Designing a minibinder for the ATP synthase epsilon subunit

The target is F0F1 ATP synthase subunit epsilon from Marinilabiliaceae.

Target sequence: MDLNLEIITPQKILYSADVGLIQLPGINGSFTVLKNHAAIVSKLVKGKIRVIGKDGKESFFNCANGIFECKNNKATILLDSYKI

Starting binder sequence: DDDDDDDDDFDELLAGYDDDEKRDVKRLRRLVKREIKRFISYDVPYQPNPNNPGYNPGYTAASTEDERRRLITEMIQFAIGMLKKILILAHLKR

This is the structural model for those sequences.
Amino acid sequence: MDLNLEIITPQKILYSADVGLIQLPGINGSFTVLKNHAAIVSKLVKGKIRVIGKDGKESFFNCANGIFECKNNKATILLDSYKI
Amino acid sequence: DDDDDDDDDFDELLAGYDDDEKRDVKRLRRLVKREIKRFISYDVPYQPNPNNPGYNPGYTAASTEDERRRLITEMIQFAIGMLKKILILAHLKR
Repeated sequence: MDLNLEIITPQKILYSADVGLIQLPGINGSFTVLKNHAAIVSKLVKGKIRVIGKDGKESFFNCANGIFECKNNKATILLDSYKI
Repeated sequence: DDDDDDDDDFDELLAGYDDDEKRDVKRLRRLVKREIKRFISYDVPYQPNPNNPGYNPGYTAASTEDERRRLITEMIQFAIGMLKKILILAHLKR
């Protein structure tokens, strides 16, 4: 089972793919989620979300406020990254 | 008191949208609502896996059950706020 990530904003779905690594700006500091990570919910703070796809490609997403949930290799990031 | 994706009150918030825009916003709401529903109705006990290398702050605090309930509430409120922002953004574009 591959780790799947969706990043959702008020404007659109920013990202939807299987990934190898997700790095997130948590309230207690940056944290990393890999395949088979235990169930987690976390509030996200200002920072950058770093995503490494299965092919090794690195992507970054700005985060001002957000919520992260991951269970059974299905990860979802909800962003209030309202950007114009 | 169920906030299902067929809620007529939510459709009323979209009254000024065409059918395609309504469909897109409802899809986003449905995705977010499904994630929240999964989270708040855990059928399986919340079990951290210590073998994962990432630090997992969402359930490590002192009052884990109370903190988890607070996080779930904040997540639901955040998601509802997101959907309202989707409506506001679309309205302002008009």

All structures and binding outcomes here are computed predictions, not measurements.

Is a binder with glutamate in place of Asp43 and valine in place of Leu89 worse at binding than the starting design?

Result: No, it is predicted to be better. Loop position 43 makes no lasting target contact either way. In the third helix, Leu89 rests against the target's Pro10, Gln11 and Tyr82, whereas valine keeps only Gln11. The binder shifts, bringing its Leu31 against the target's Ile13, but the contacts do not clearly explain the gain. This variant becomes the current lead.

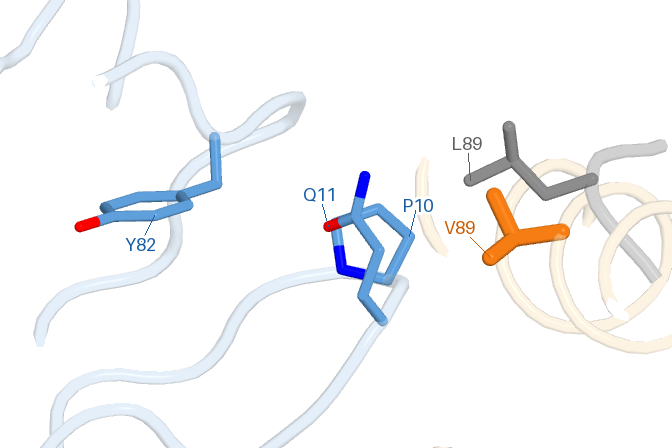
Valine in place of Leu89 near target Pro10, Gln11 and Tyr82, with the old side chain gray, the new one orange and target residues blue. Dashes in these pictures mark polar contacts in a single prediction; a bond that most other predictions lack is treated as absent in the text.

How should we categorise proline in place of Arg34 with leucine in place of Glu74?

Result: Strongly affinity-reducing in the prediction, with no reliable bound arrangement. Arg34, in the second helix, forms a salt bridge with the target's Glu6 and a hydrogen bond to its Thr76. Glu74, in the third, pairs with the target's Lys43. Both charges disappear, and proline may also disrupt the helix. The current lead stays.

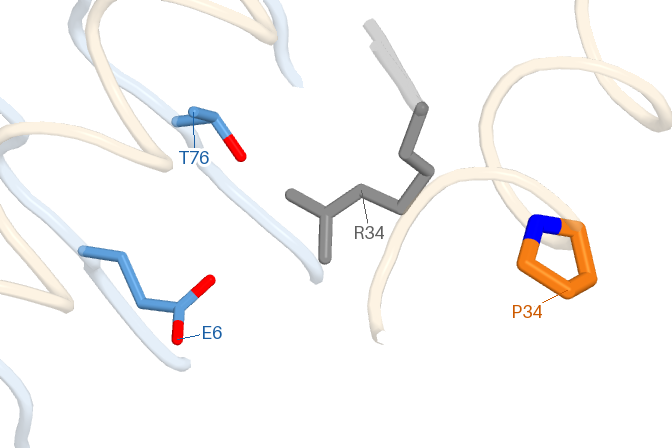
Proline in place of Arg34, overlaid on the earlier pose near target Glu6 and Thr76.

Are aspartate in place of Leu28 and isoleucine in place of Leu31 harmful or helpful to the complex?

Result: Very harmful, as modelled, and the binder cannot be placed with confidence. These second-helix leucines cover the target's Ile13, with Leu28 also reaching its Lys12 and Leu31 its Ile8. A charge probably suits this greasy patch poorly, though isoleucine's different branching could contribute. Neither is kept.

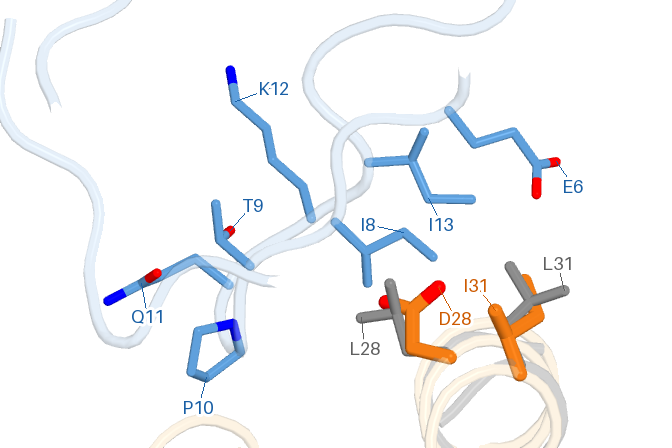
Aspartate in place of Leu28 and isoleucine in place of Leu31, near target Ile8, Lys12 and Ile13.

Does glutamate in place of Arg27, with alanine in place of Arg38, make a worse binder than the current lead?

Result: No, predicted binding is about equivalent. In the second helix, Arg27 lies against the target's Ile13 and Arg38 forms a salt bridge with its Glu69. The new side chains only graze those partners. These contacts seem dispensable, perhaps because water competes well for exposed charges. With no gain, the arginines remain.

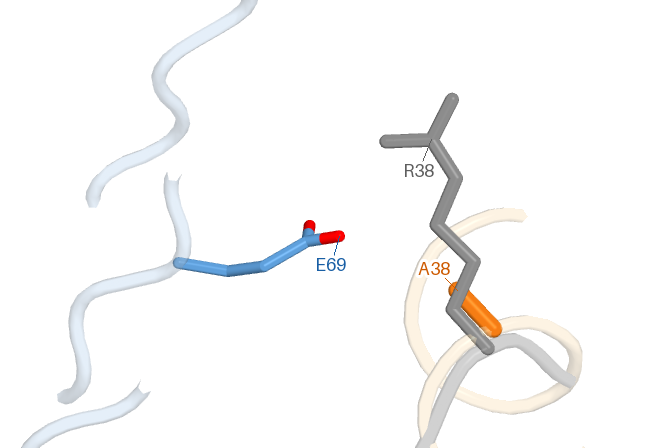
Alanine in place of Arg38, near target Glu69.

Which category fits asparagine in place of Leu28 with phenylalanine in place of Leu71?

Result: Affinity-reducing, by a large predicted margin. Asparagine gives up leucine's packing against the target's Lys12 and Ile13 for hydrogen bonds to the backbone of its Thr9 and Pro10. In the third helix, position 71 trades the target's Lys43 for its Val41 and Ser42. The binder shifts, its Met82 leaving target Pro10 and its Lys85 losing packing against target Asp80. The new bonds apparently cannot repay the lost packing, and the current lead stands.

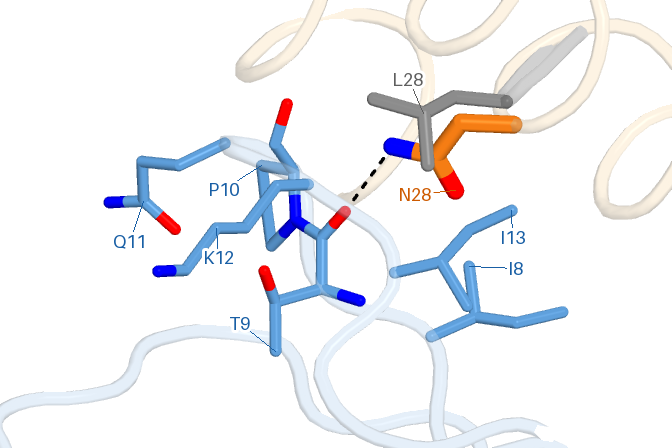
Asparagine in place of Leu28, beside the target stretch from Ile8 to Ile13.

Do glutamine in place of Met75 and valine in place of Phe78 harm or help?

Result: They are predicted to harm greatly, leaving no dependable complex. Both sit in the third helix. Met75 touches the target's Val41 and Ile67, while Phe78 spreads over its Asn65, Gly66, Ile67, Leu78, Leu79 and Asp80. Valine is probably too small to cover that surface, although glutamine's polarity may add to the loss. Both are dropped.

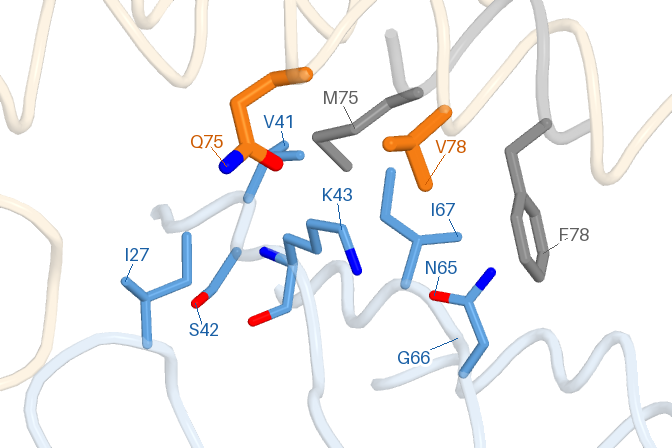
Valine in place of Phe78 and glutamine in place of Met75, near target Val41, Asn65, Gly66 and Ile67.

Is binding worse with arginine in place of Phe39, tryptophan in place of Tyr55, phenylalanine in place of Ile72 and histidine in place of Met82?

Result: Yes, it is expected to be far worse, and no trustworthy pose emerges. Phe39, in the second helix, contacts the target's Ile67 and Glu69, and loop residue Tyr55 just brushes its Lys71. In the third helix, Ile72 meets the target's Val41, and Met82 nestles among its Ile8, Thr9, Pro10, Leu78 and Leu79. Added polarity or bulk could spoil these largely nonpolar contacts, but no single cause is isolated. The current lead holds.

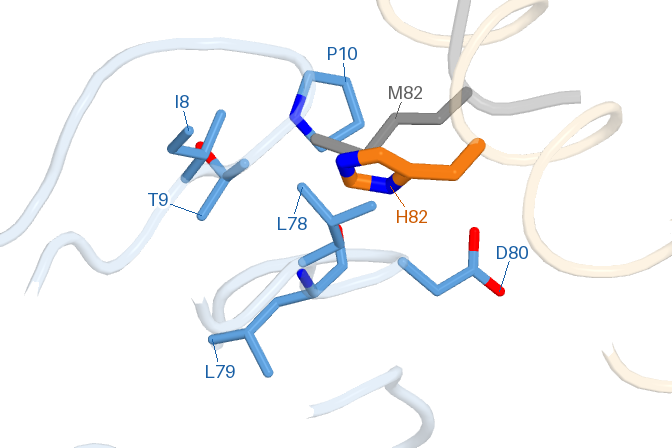
Histidine in place of Met82, near target Ile8, Pro10, Leu78 and Leu79.

How would you classify glutamine in place of Leu31, aspartate in place of Glu35, lysine in place of Tyr55 and arginine in place of Glu74?

Result: Sharply affinity-reducing by prediction, with the binder's position left uncertain. Leu31 covers the target's Ile8 and Ile13, which should favor a nonpolar partner. Glu35, in the second helix, lies along the target's Thr76 and Leu78 despite the like charge of its Glu69; aspartate keeps the charge with less reach. Tyr55 has little contact to lose, but arginine at 74 would face the target's positive Lys43. None carries forward.

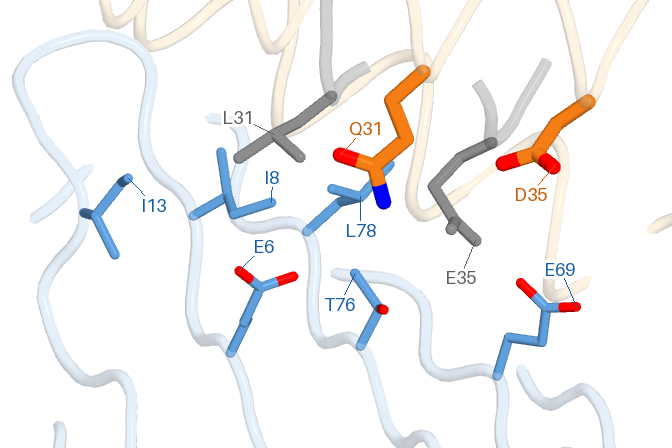
Aspartate in place of Glu35 and glutamine in place of Leu31, overlaid on the earlier pose near target Ile8, Ile13, Glu69 and Thr76.

Are isoleucine in place of Leu28, isoleucine in place of Tyr42, threonine in place of Asn56 and serine in place of Met75 harmful or helpful?

Result: Helpful, in the prediction. Ile28 retains the target's Lys12 and Ile13 and adds its Pro10 and Gln11. In the loop, Ile42 loses tyrosine's hydrogen bond to target Glu69 and most of its packing, while Thr56 newly skims target Ala39. Ser75 keeps target Ile67 but releases Val41. The binder's Phe39 now reaches target Val41 and Leu78, though its Val89 leaves target Gln11. Broader packing at 28 and 39 may explain the gain, and all four replacements enter the current lead.

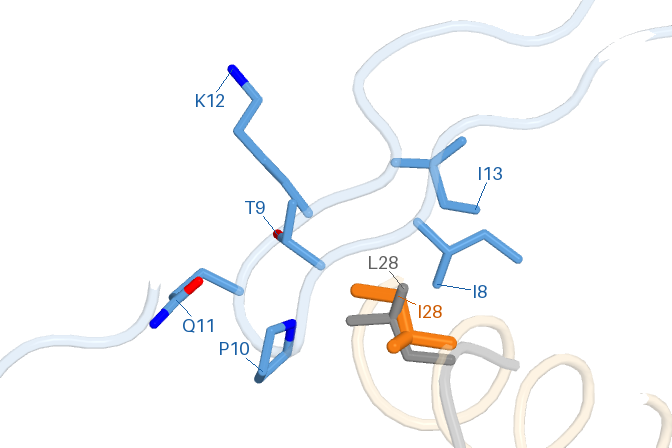
Isoleucine in place of Leu28, near target Pro10, Gln11, Lys12 and Ile13.

Is the variant with threonine in place of Ile28, asparagine in place of Arg34 and methionine in place of Leu71 a worse binder?

Result: Yes, much worse as computed. Threonine branches like isoleucine but is smaller and more polar, and only grazes the target's Ile8, Thr9 and Ile13. Asn34 loses the salt bridge to target Glu6, and Met71 loosens the hold on target Val41 and Ser42. The binder shifts and its Val89 regains target Gln11, apparently too little compensation. The current lead is unchanged.

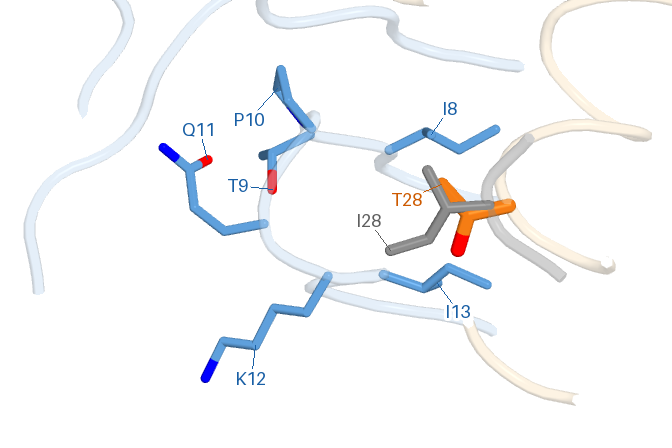
Threonine in place of Ile28, near target Ile8, Thr9 and Ile13.

Where do leucine in place of Phe39 and proline in place of Thr60 fall: affinity-enhancing, affinity-reducing or affinity-neutral?

Result: Roughly affinity-neutral in the prediction. Leu39 keeps the target's Val41 and Glu69 but loses its Ile67 and Leu78, while the binder's Glu35 settles against target Glu69. Loop position 60 has no persistent contact before or after. A smaller nonpolar residue seems tolerable at 39 here, but the pair is not adopted.

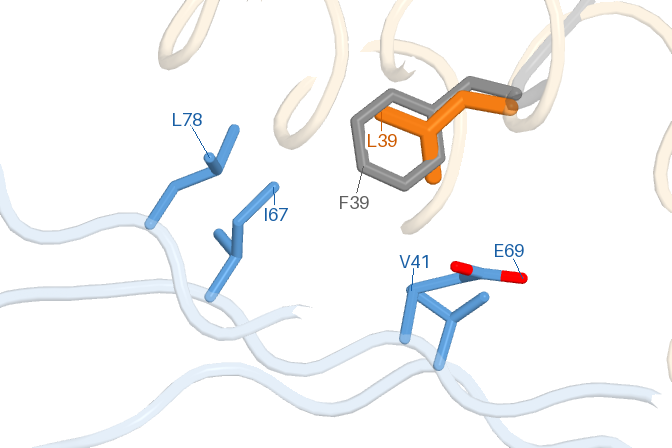
Leucine in place of Phe39, near target Val41, Ile67, Glu69 and Leu78.

Do phenylalanine in place of Leu31, glutamate in place of Arg38 and lysine in place of Ala61 harm or help?

Result: The predicted harm is large, and no convincing complex forms. Phenylalanine may crowd the spot where Leu31 meets the target's Ile8. Glutamate at 38 would turn attraction to target Glu69 into repulsion, plausibly costlier than simply removing the charge, as alanine does. Ala61, in the loop, has no stable target contact. All are set aside.

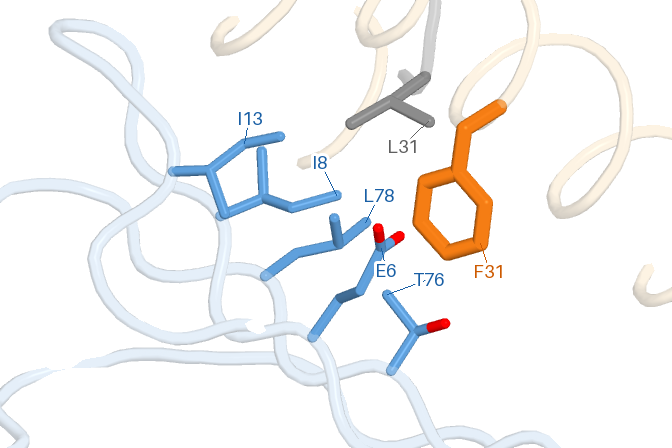
Phenylalanine in place of Leu31, near target Glu6, Ile8 and Ile13.

Is binding worse with aspartate in place of Phe39, lysine in place of Ala79 and leucine in place of Met82?

Result: Yes, the prediction is far worse. Asp39 trades broad packing for a negative charge beside the target's Glu69. Lys79, in the third helix, forms a salt bridge with that glutamate and leans on target Leu78, which alanine hardly reaches. Leu82 keeps target Pro10 and Leu78 and adds Asp80, but loses Ile8, Thr9 and Leu79. The binder shifts, gaining some contacts but breaking the bridge from its Arg34 to target Glu6. The losses seem to outweigh the new charge pair, so the current lead remains.

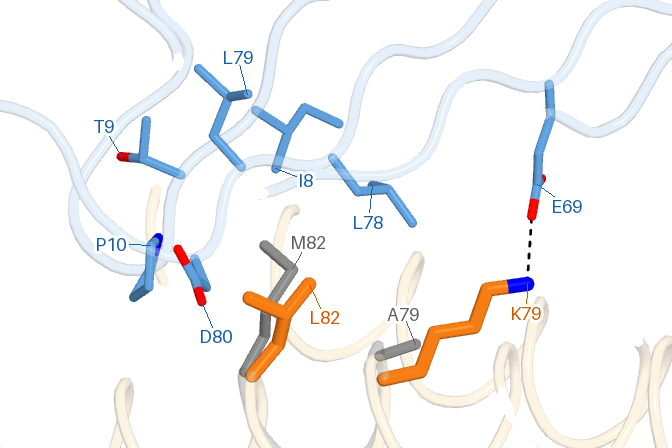
Leucine in place of Met82 and lysine in place of Ala79, near target Pro10, Glu69 and Leu78.

What category suits histidine in place of Glu35, lysine in place of Met82 and serine in place of Val89?

Result: Heavily affinity-reducing, as modelled, without a credible bound pose. Glu35 hydrogen-bonds to the target's Thr76 and lies against its Leu78, a fit histidine may not reproduce. Lysine would push a charge into the mostly nonpolar site holding Met82. Val89 has no lasting contact to lose. These replacements are discarded.

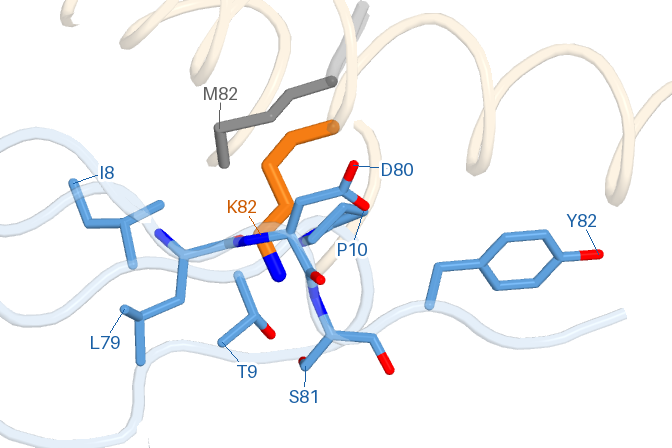
Lysine in place of Met82, overlaid on the earlier pose near target Ile8, Pro10 and Leu79.

Are leucine in place of Val44, proline in place of Thr60 and leucine in place of Val89 harmful or helpful?

Result: Helpful, by prediction. None of the old residues holds the target steadily. In the loop, the longer Leu44 reaches the target's Ile40 and Val41, and Pro60 meets its Ser42, which the binder's Leu71 releases. The restored Leu89 covers target Pro10 and Gln11. The binder's Ile42 also settles onto target Ala39 and Val41, and its Arg38 against target Glu69. Wider nonpolar coverage probably accounts for the gain, and this becomes the current lead.

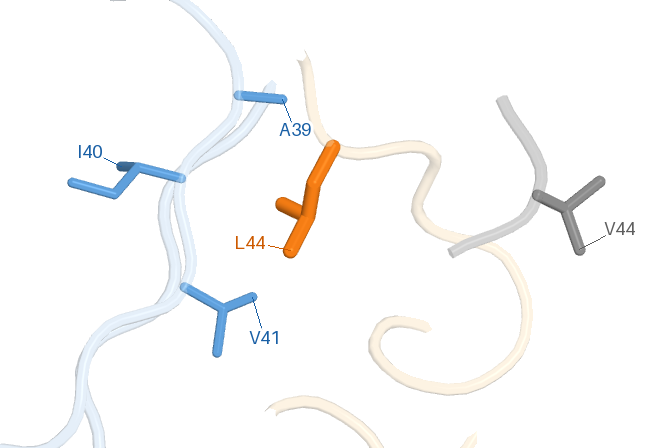
Leucine in place of Val44, with the old binder overlaid on the new pose near target Ala39, Ile40 and Val41.

Does leucine in place of Phe39, with tyrosine in place of Ile86, make a worse binder?

Result: Yes, far worse in the prediction, with no secure placement. Phe39 spans the target's Val41, Ile67, Glu69 and Leu78, and Ile86, in the third helix, rests on its Pro10. Since leucine at 39 is tolerated in an earlier round, suspicion falls on the bulky tyrosine, although the surrounding binder has changed too. Neither is retained.

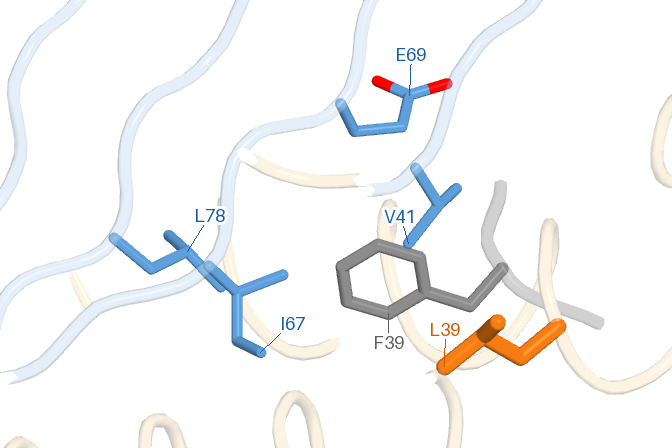
Leucine in place of Phe39, overlaid on the earlier pose near target Val41, Ile67, Glu69 and Leu78.

The best design overall is therefore the current lead, with a confidently modelled interface and far better predicted binding than the start. It carries the replacements Ile28, Ile42, Glu43, Leu44, Thr56, Pro60 and Ser75, with position 89 back to leucine.

Final binder sequence: DDDDDDDDDFDELLAGYDDDEKRDVKRIRRLVKREIKRFISIELPYQPNPNNPGYTPGYPAASTEDERRRLITESIQFAIGMLKKILILAHLKR

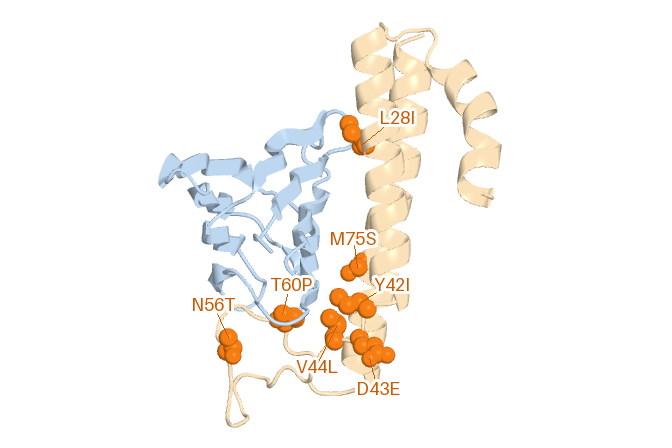
The final complex, with the target pale blue, the binder pale orange and side chains that differ from the start as orange spheres.

What does this target want from a binder? The predictions favor close nonpolar packing, though every round combines replacements, so individual preferences remain inferences. At the center, they favor an aromatic ring at binder position 78 over the target's Asn65 to Ile67 and Leu78 to Asp80, and a flexible methionine at 82 between its Ile8, Pro10 and Leu79. Aliphatic side chains at binder positions 28, 31, 86 and 89 cover the target stretch from Ile8 to Ile13. A hydrophobic residue at 39 and aliphatic ones at 42, 44, 71 and 72 surround the target's Val41, while a small serine suffices at 75.

Around this core, the predictions favor keeping binder Arg34 opposite target Glu6, binder Glu74 opposite target Lys43, and binder Glu35 along target Thr76. The binder's arginines at 27 and 38 appear more expendable. The things to avoid are polar or charged residues at binder positions 28, 39 and 82, shrinking 78, added bulk at 31 or 86, proline within the second helix, and new like charges facing the target's Glu69 or Lys43.